Client: The target is the putative carnobacteriocin-BM1 immunity protein from Carnobacterium. The site spans helices and loops, and the binder is a nanobody.

Target sequence: MIKDEKINKIYALVKSALDNTDVKNDKKLSLLLMRIQETSINGELFYDYKKELQPAISMYSIQHNFRVPDDLVKLLALVQTPKAWSGF

Starting binder: ELQLVESGGGLVQAGGSLTVSCAASGDISRITITGWSRQAPGKERELVAEILFTGETTYADTVKGRFTISRDNAKNTLYLQMNSLKPEDTAMYYCAAIQDRGGSAEYHWGQGTQVTVSG

Predicted complex (target, then binder):
Amino acid sequence: MIKDEKINKIYALVKSALDNTDVKNDKKLSLLLMRIQETSINGELFYDYKKELQPAISMYSIQHNFRVPDDLVKLLALVQTPKAWSGF
Amino acid sequence: ELQLVESGGGLVQAGGSLTVSCAASGDISRITITGWSRQAPGKERELVAEILFTGETTYADTVKGRFTISRDNAKNTLYLQMNSLKPEDTAMYYCAAIQDRGGSAEYHWGQGTQVTVSG
């Protein structure tokens, strides 16, 4: 239940973030978010926080001069991301 | 009501080093994103370095390898160590923070400290 609750929060933030035009236009970030969204359909999430999600959001922040949508800030604030959130 | 105050700017020769500091009025360790931006005359403000509450750092390509962001949580202070300075690093340097406050991000900026690189 707590695991499913966290997955649902991440999915909602990812879906909402993808509605943002500037996020959609960031190719690396938007492709990652779409992959996370697709994997959550099966009740599992795939991403690596340190290798994939954090760098993509942090580079977005640099490229957009600290203008980071609330959904991405909230994603970064989720400190404990399970390492084994993959269907691999 | 987070307050950010920069200090340590000044005049330095090309190739030199300088550290600027940012004192925060609140607990910097719980601020989601903190960073340094700069604005040179006639140019847009750019974020050059950031550090997350978890300690991860990210740099703009223009300063990567030369600048190091760090923080001292006990002193509530953010630092930017600038090495191998170039005239194009001349700018007003601003401390920046984003807090997640109950459903929306709050953005905070300092008033800046001037860094001038001659030569």

Consultant: Every structure and binding effect here is computed, and none is measured. Numbering runs sequentially along each chain, without an antibody scheme. Each step is compared with the working design, the best so far.

Client: Consider F53M. Does it raise, lower, or preserve binding?

Consultant: Preserves it, by prediction. In CDR2, Phe53 rests against target Leu76 and Ala77, whereas methionine meets target Gln80. New contacts elsewhere, with target Trp85 and Asp70, may offset the loss. Phe53 stays.

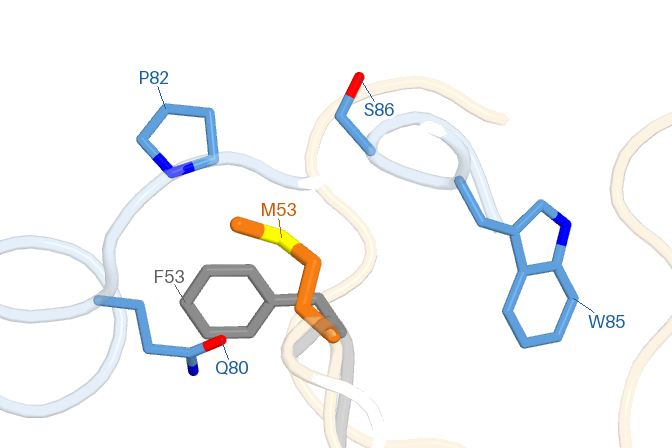
F53M near target Gln80, Pro82 and Trp85, with the old side chain gray, the new one orange and target residues blue. Dashes in these pictures mark polar contacts in a single prediction; only those that persist from model to model count as bonds in the text.

Client: Does A96R compromise binding relative to the working design?

Consultant: Yes, predicted binding suffers greatly. Ala96 in CDR3 sits against target Phe66, and with arginine no reliable pose emerges. A long, charged side chain probably fits poorly beside that ring.

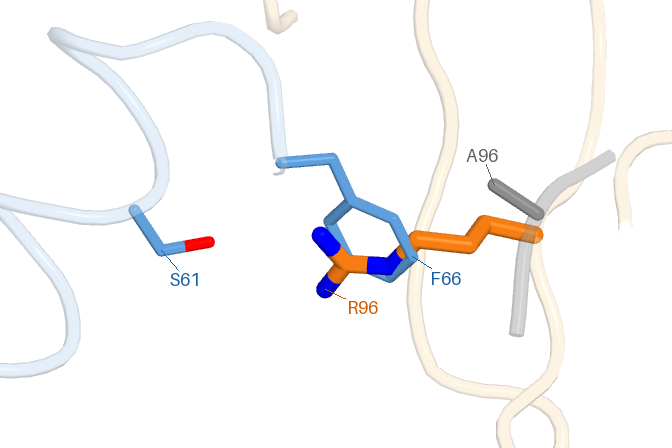
A96R laid onto the earlier pose, beside target Ser61 and Phe66.

Client: Can A97M be regarded as beneficial for engaging the target?

Consultant: No, it is predicted to be detrimental. Ala97 in CDR3 only grazes target Phe66. The variant's placement is uncertain, so contacts cannot explain the decline.

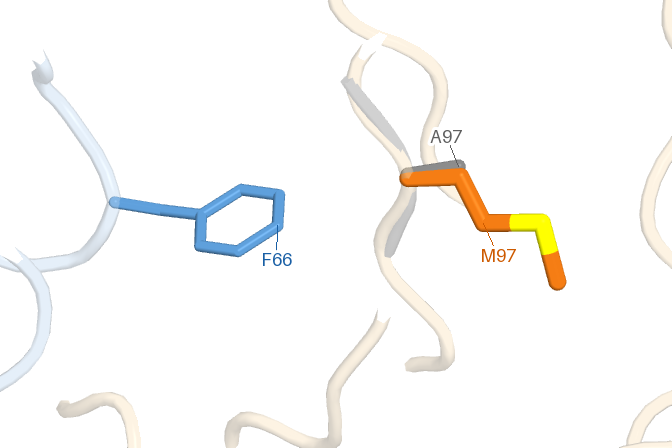
A97M laid onto the earlier pose, near target Phe66.

Client: How does T32Y change affinity?

Consultant: Probably lowers it, according to the predictions. Thr32 in CDR1 lies against target Val73. The tyrosine variant has no dependable pose, and its ring may be too large for the space.

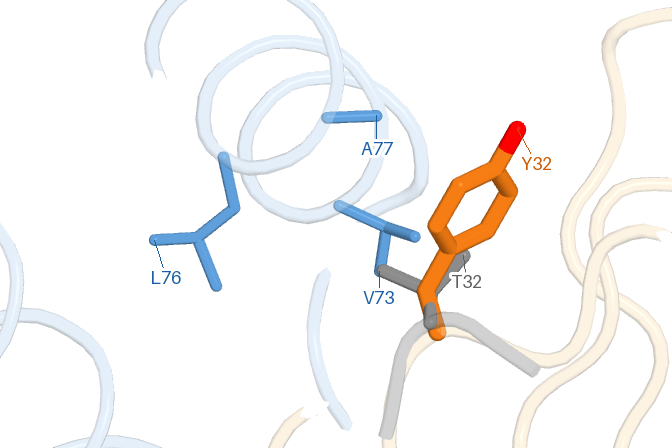
T32Y with target Val73, Leu76 and Ala77.

Client: Would Y107V be a gain or a loss for binding?

Consultant: A large predicted loss. Tyr107 in CDR3 leans on target Phe66 and hydrogen-bonds to the backbone of target Val68. The variant cannot be placed with confidence, but valine has neither the reach nor a side-chain donor for that bond.

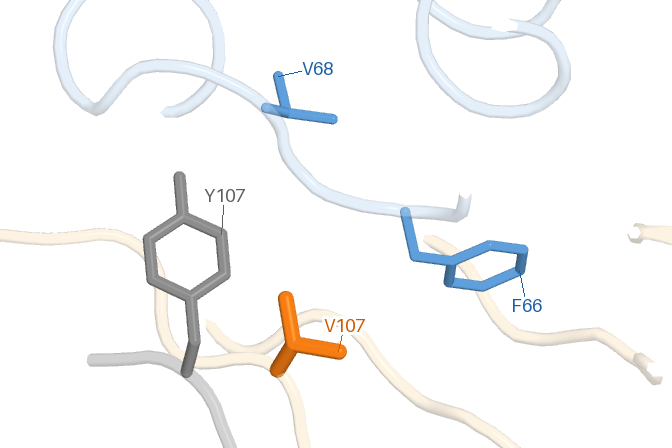
Y107V with target Phe66 and Val68.

Client: Would the nanobody bind better or worse after D100L?

Consultant: Far better, as modelled. Asp100 in CDR3 only brushes target Val73, Lys74 and Ala77, while leucine settles onto the first two. It plausibly covers the valine and the lysine's carbon chain without the cost of burying a charge. Elsewhere, binder Thr54 gains a hydrogen bond to target Gln80, and binder Tyr107 loses its packing against target Phe66. D100L enters the working design.

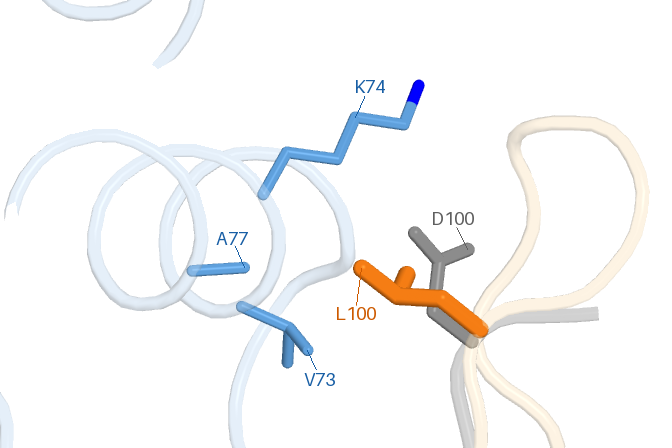
D100L with target Val73, Lys74 and Ala77.

Client: Consider E56V. Is binding raised, lowered, or preserved?

Consultant: Raised, in the prediction. Glu56 in CDR2 contacts target Gln54, and valine adds target Pro55, whose nonpolar ring may suit it. Binder Thr54 also switches its hydrogen bond from target Gln80 to Gln54, and nearby packing shifts, so the benefit may be spread out. E56V is carried forward.

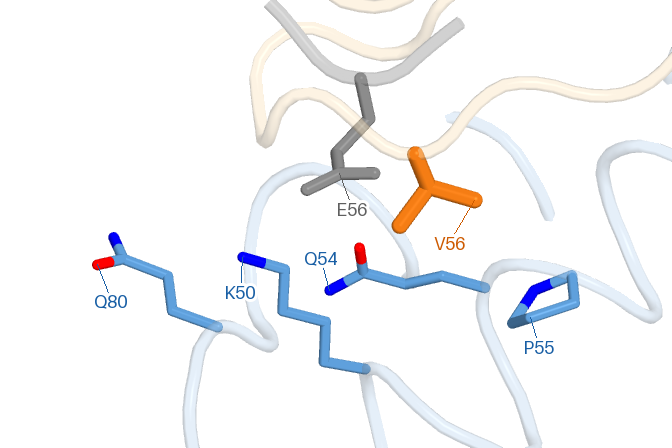
E56V with target Lys50, Gln54, Pro55 and Gln80.

Client: Does T32I compromise binding?

Consultant: No, it is a predicted improvement. Binder Thr32 now touches target Val73 and Leu76. Isoleucine keeps both and adds target Pro82, while other binder residues gain contacts with target Pro82, Trp85 and Phe88. Given the tyrosine result, this patch seems to favor a branched, nonpolar side chain of moderate size. The working design takes T32I.

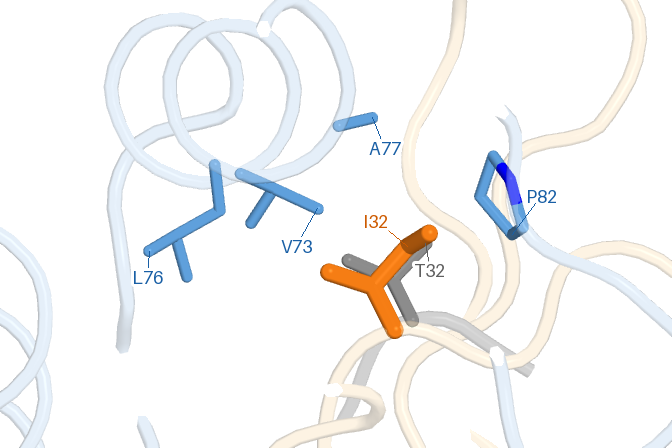
T32I with target Val73, Leu76 and Pro82.

Client: Can I98Y be regarded as beneficial?

Consultant: No, it is computed to be highly detrimental. Ile98 in CDR3 nestles among target Phe66, Val68 and Val73. Tyrosine retains these and hydrogen-bonds to the backbone of the first two, but binder Leu47 loses its backbone bond to target Asn65, and CDR2 loses packing against target Pro55 and Ser58. The larger ring may push the rest of the interface out of position.

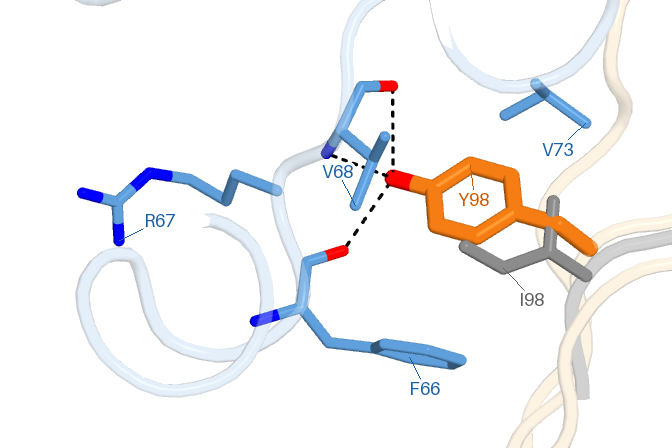
I98Y with target Phe66, Val68 and Val73.

Client: How does S104K change affinity?

Consultant: It is expected to stay about the same. Serine and lysine at this CDR3 position both merely skim target Asp70, and no salt bridge forms despite lysine's opposite charge. Ser104 stays.

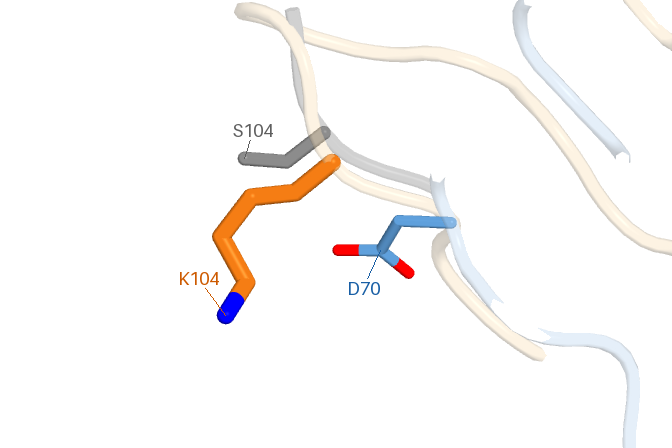
S104K beside target Asp70.

Client: Would L52M be a gain or a loss?

Consultant: A predicted loss. Leu52 in CDR2 fits against target Gln54, Ser58 and Leu76. Methionine keeps these and adds target Ile57, but binder Thr58 loses its hydrogen bond to target Ser58. That loss, or methionine's greater flexibility, may outweigh the added contact.

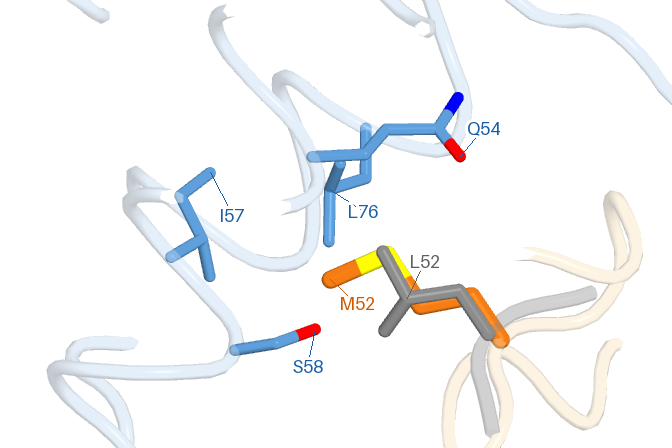
L52M with target Gln54, Ile57, Ser58 and Leu76.

Client: Would binding be better or worse after T54E?

Consultant: Neither, it is predicted to be similar. Thr54 in CDR2 hydrogen-bonds to target Gln54. Glutamate does too, adding a salt bridge to target Lys50 and hydrogen bonds to target Thr81. Meanwhile, binder Phe53 trades target Leu76 and Pro82 for Trp85. That trade and the cost of stripping water from a charge may cancel the gains. Thr54 stays.

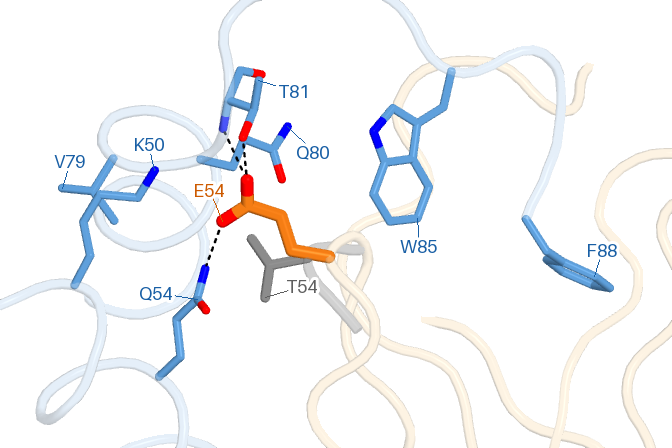
T54E with target Lys50, Gln54, Gln80 and Thr81.

Client: Consider A96Y. Does it raise, lower, or preserve binding?

Consultant: Lowers it sharply, by prediction. Binder Ala96 abuts target Phe66, and tyrosine yields no trustworthy pose. Since charged and aromatic replacements both fare badly, size is the likely problem.

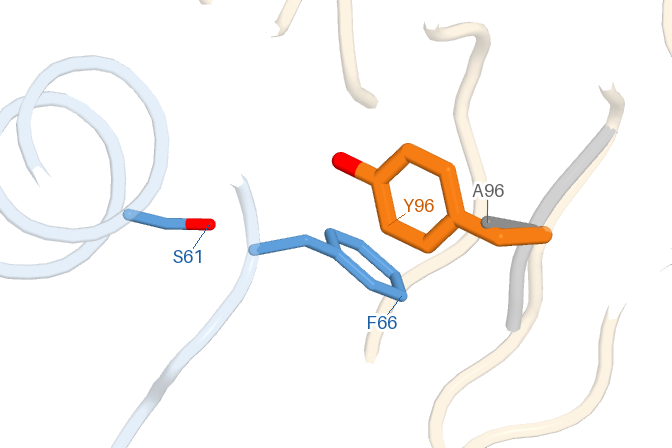
A96Y laid onto the earlier pose, beside target Ser61 and Phe66.

Client: Does Y107R compromise binding?

Consultant: No, its predicted binding matches the working design's. There, binder Tyr107 again rests on target Phe66 and bonds to the backbone of target Val68. Arginine gives up the packing but hydrogen-bonds to both residues' backbones. Alongside the valine result, this suggests that reach and a hydrogen-bond donor matter more than a ring. Tyr107 stays.

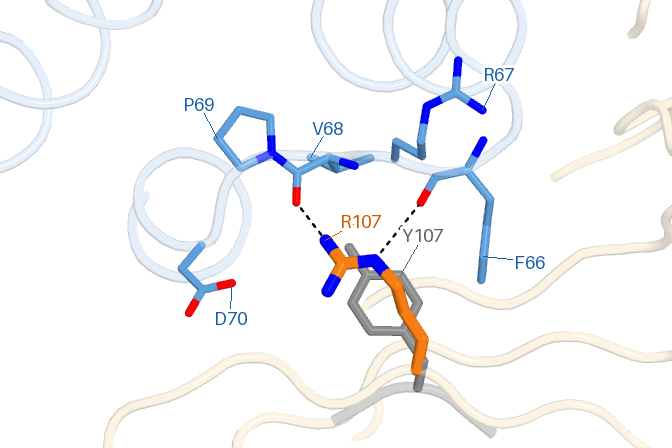
Y107R with target Phe66, Arg67 and Val68.

Client: Can G55R be regarded as beneficial?

Consultant: No, it is inconsequential as modelled. Neither residue at this CDR2 position makes lasting contact with the target, which probably explains it. Gly55 stays.

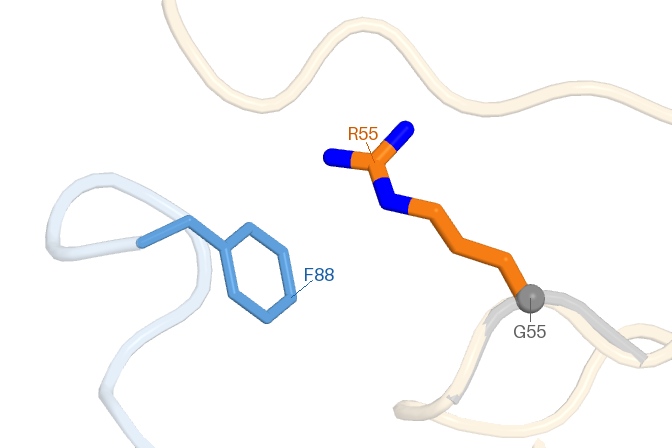
G55R with target Phe88.

Client: How does A97R change affinity?

Consultant: Probably lowers it, going by the computation. Like binder Ala97, arginine hardly reaches target Phe66. Hydrogen bonds to target Asp70 and Ala77 appear elsewhere, while packing against target Pro55, Pro82 and Phe88 disappears. As methionine also hurts, bulk here may disturb the binder indirectly.

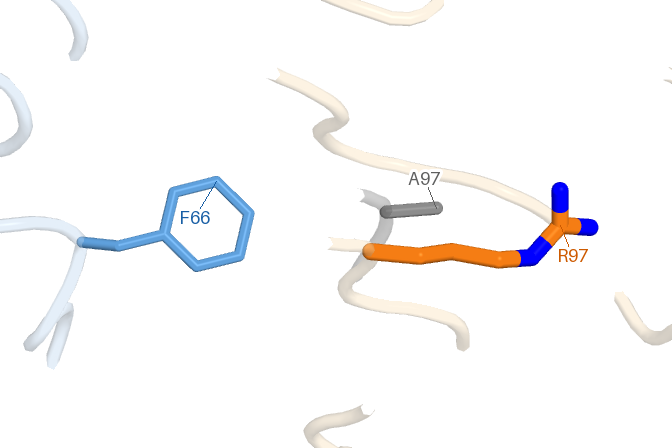
A97R near target Phe66.

Client: Which design ranks best overall?

Consultant: The one carrying the substitutions T32I+E56V+D100L. It is predicted to bind far better than the start, with a confidently modelled interface.

Final binder: ELQLVESGGGLVQAGGSLTVSCAASGDISRIIITGWSRQAPGKERELVAEILFTGVTTYADTVKGRFTISRDNAKNTLYLQMNSLKPEDTAMYYCAAIQLRGGSAEYHWGQGTQVTVSG

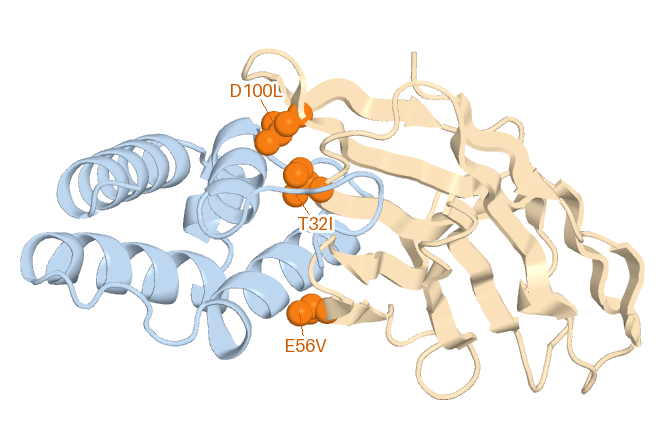
The final complex, with the target pale blue, the binder pale orange and the side chains of T32I+E56V+D100L as orange spheres.

Client: What does this target want from a binder?

Consultant: The predictions favor moderately sized, branched, nonpolar side chains on the binder: Leu100 against target Val73 and Lys74, Ile32 against target Val73, Leu76 and Pro82, and Val56 against target Gln54 and Pro55. Target Phe66 is surrounded by binder Ile33, Leu47, Ala96, Ile98 and Tyr107. Binder position 107 appears to need a long donor that reaches the target backbone, either tyrosine or arginine.

The modelled polar contacts include backbone hydrogen bonds between binder Arg45 and Leu47 and target Asn65, and bonds from binder Glu50 to target Ser58 and Ser61, though no step tests them.

On the binder, the predictions argue against enlarging Ala96 or Ala97, placing tyrosine at 32 or 98, shortening 107 to valine, or exchanging Leu52 for methionine. Added charges at 54, 55 and 104 bring no clear benefit, and extra hydrogen bonds seem not to help when they cost existing packing.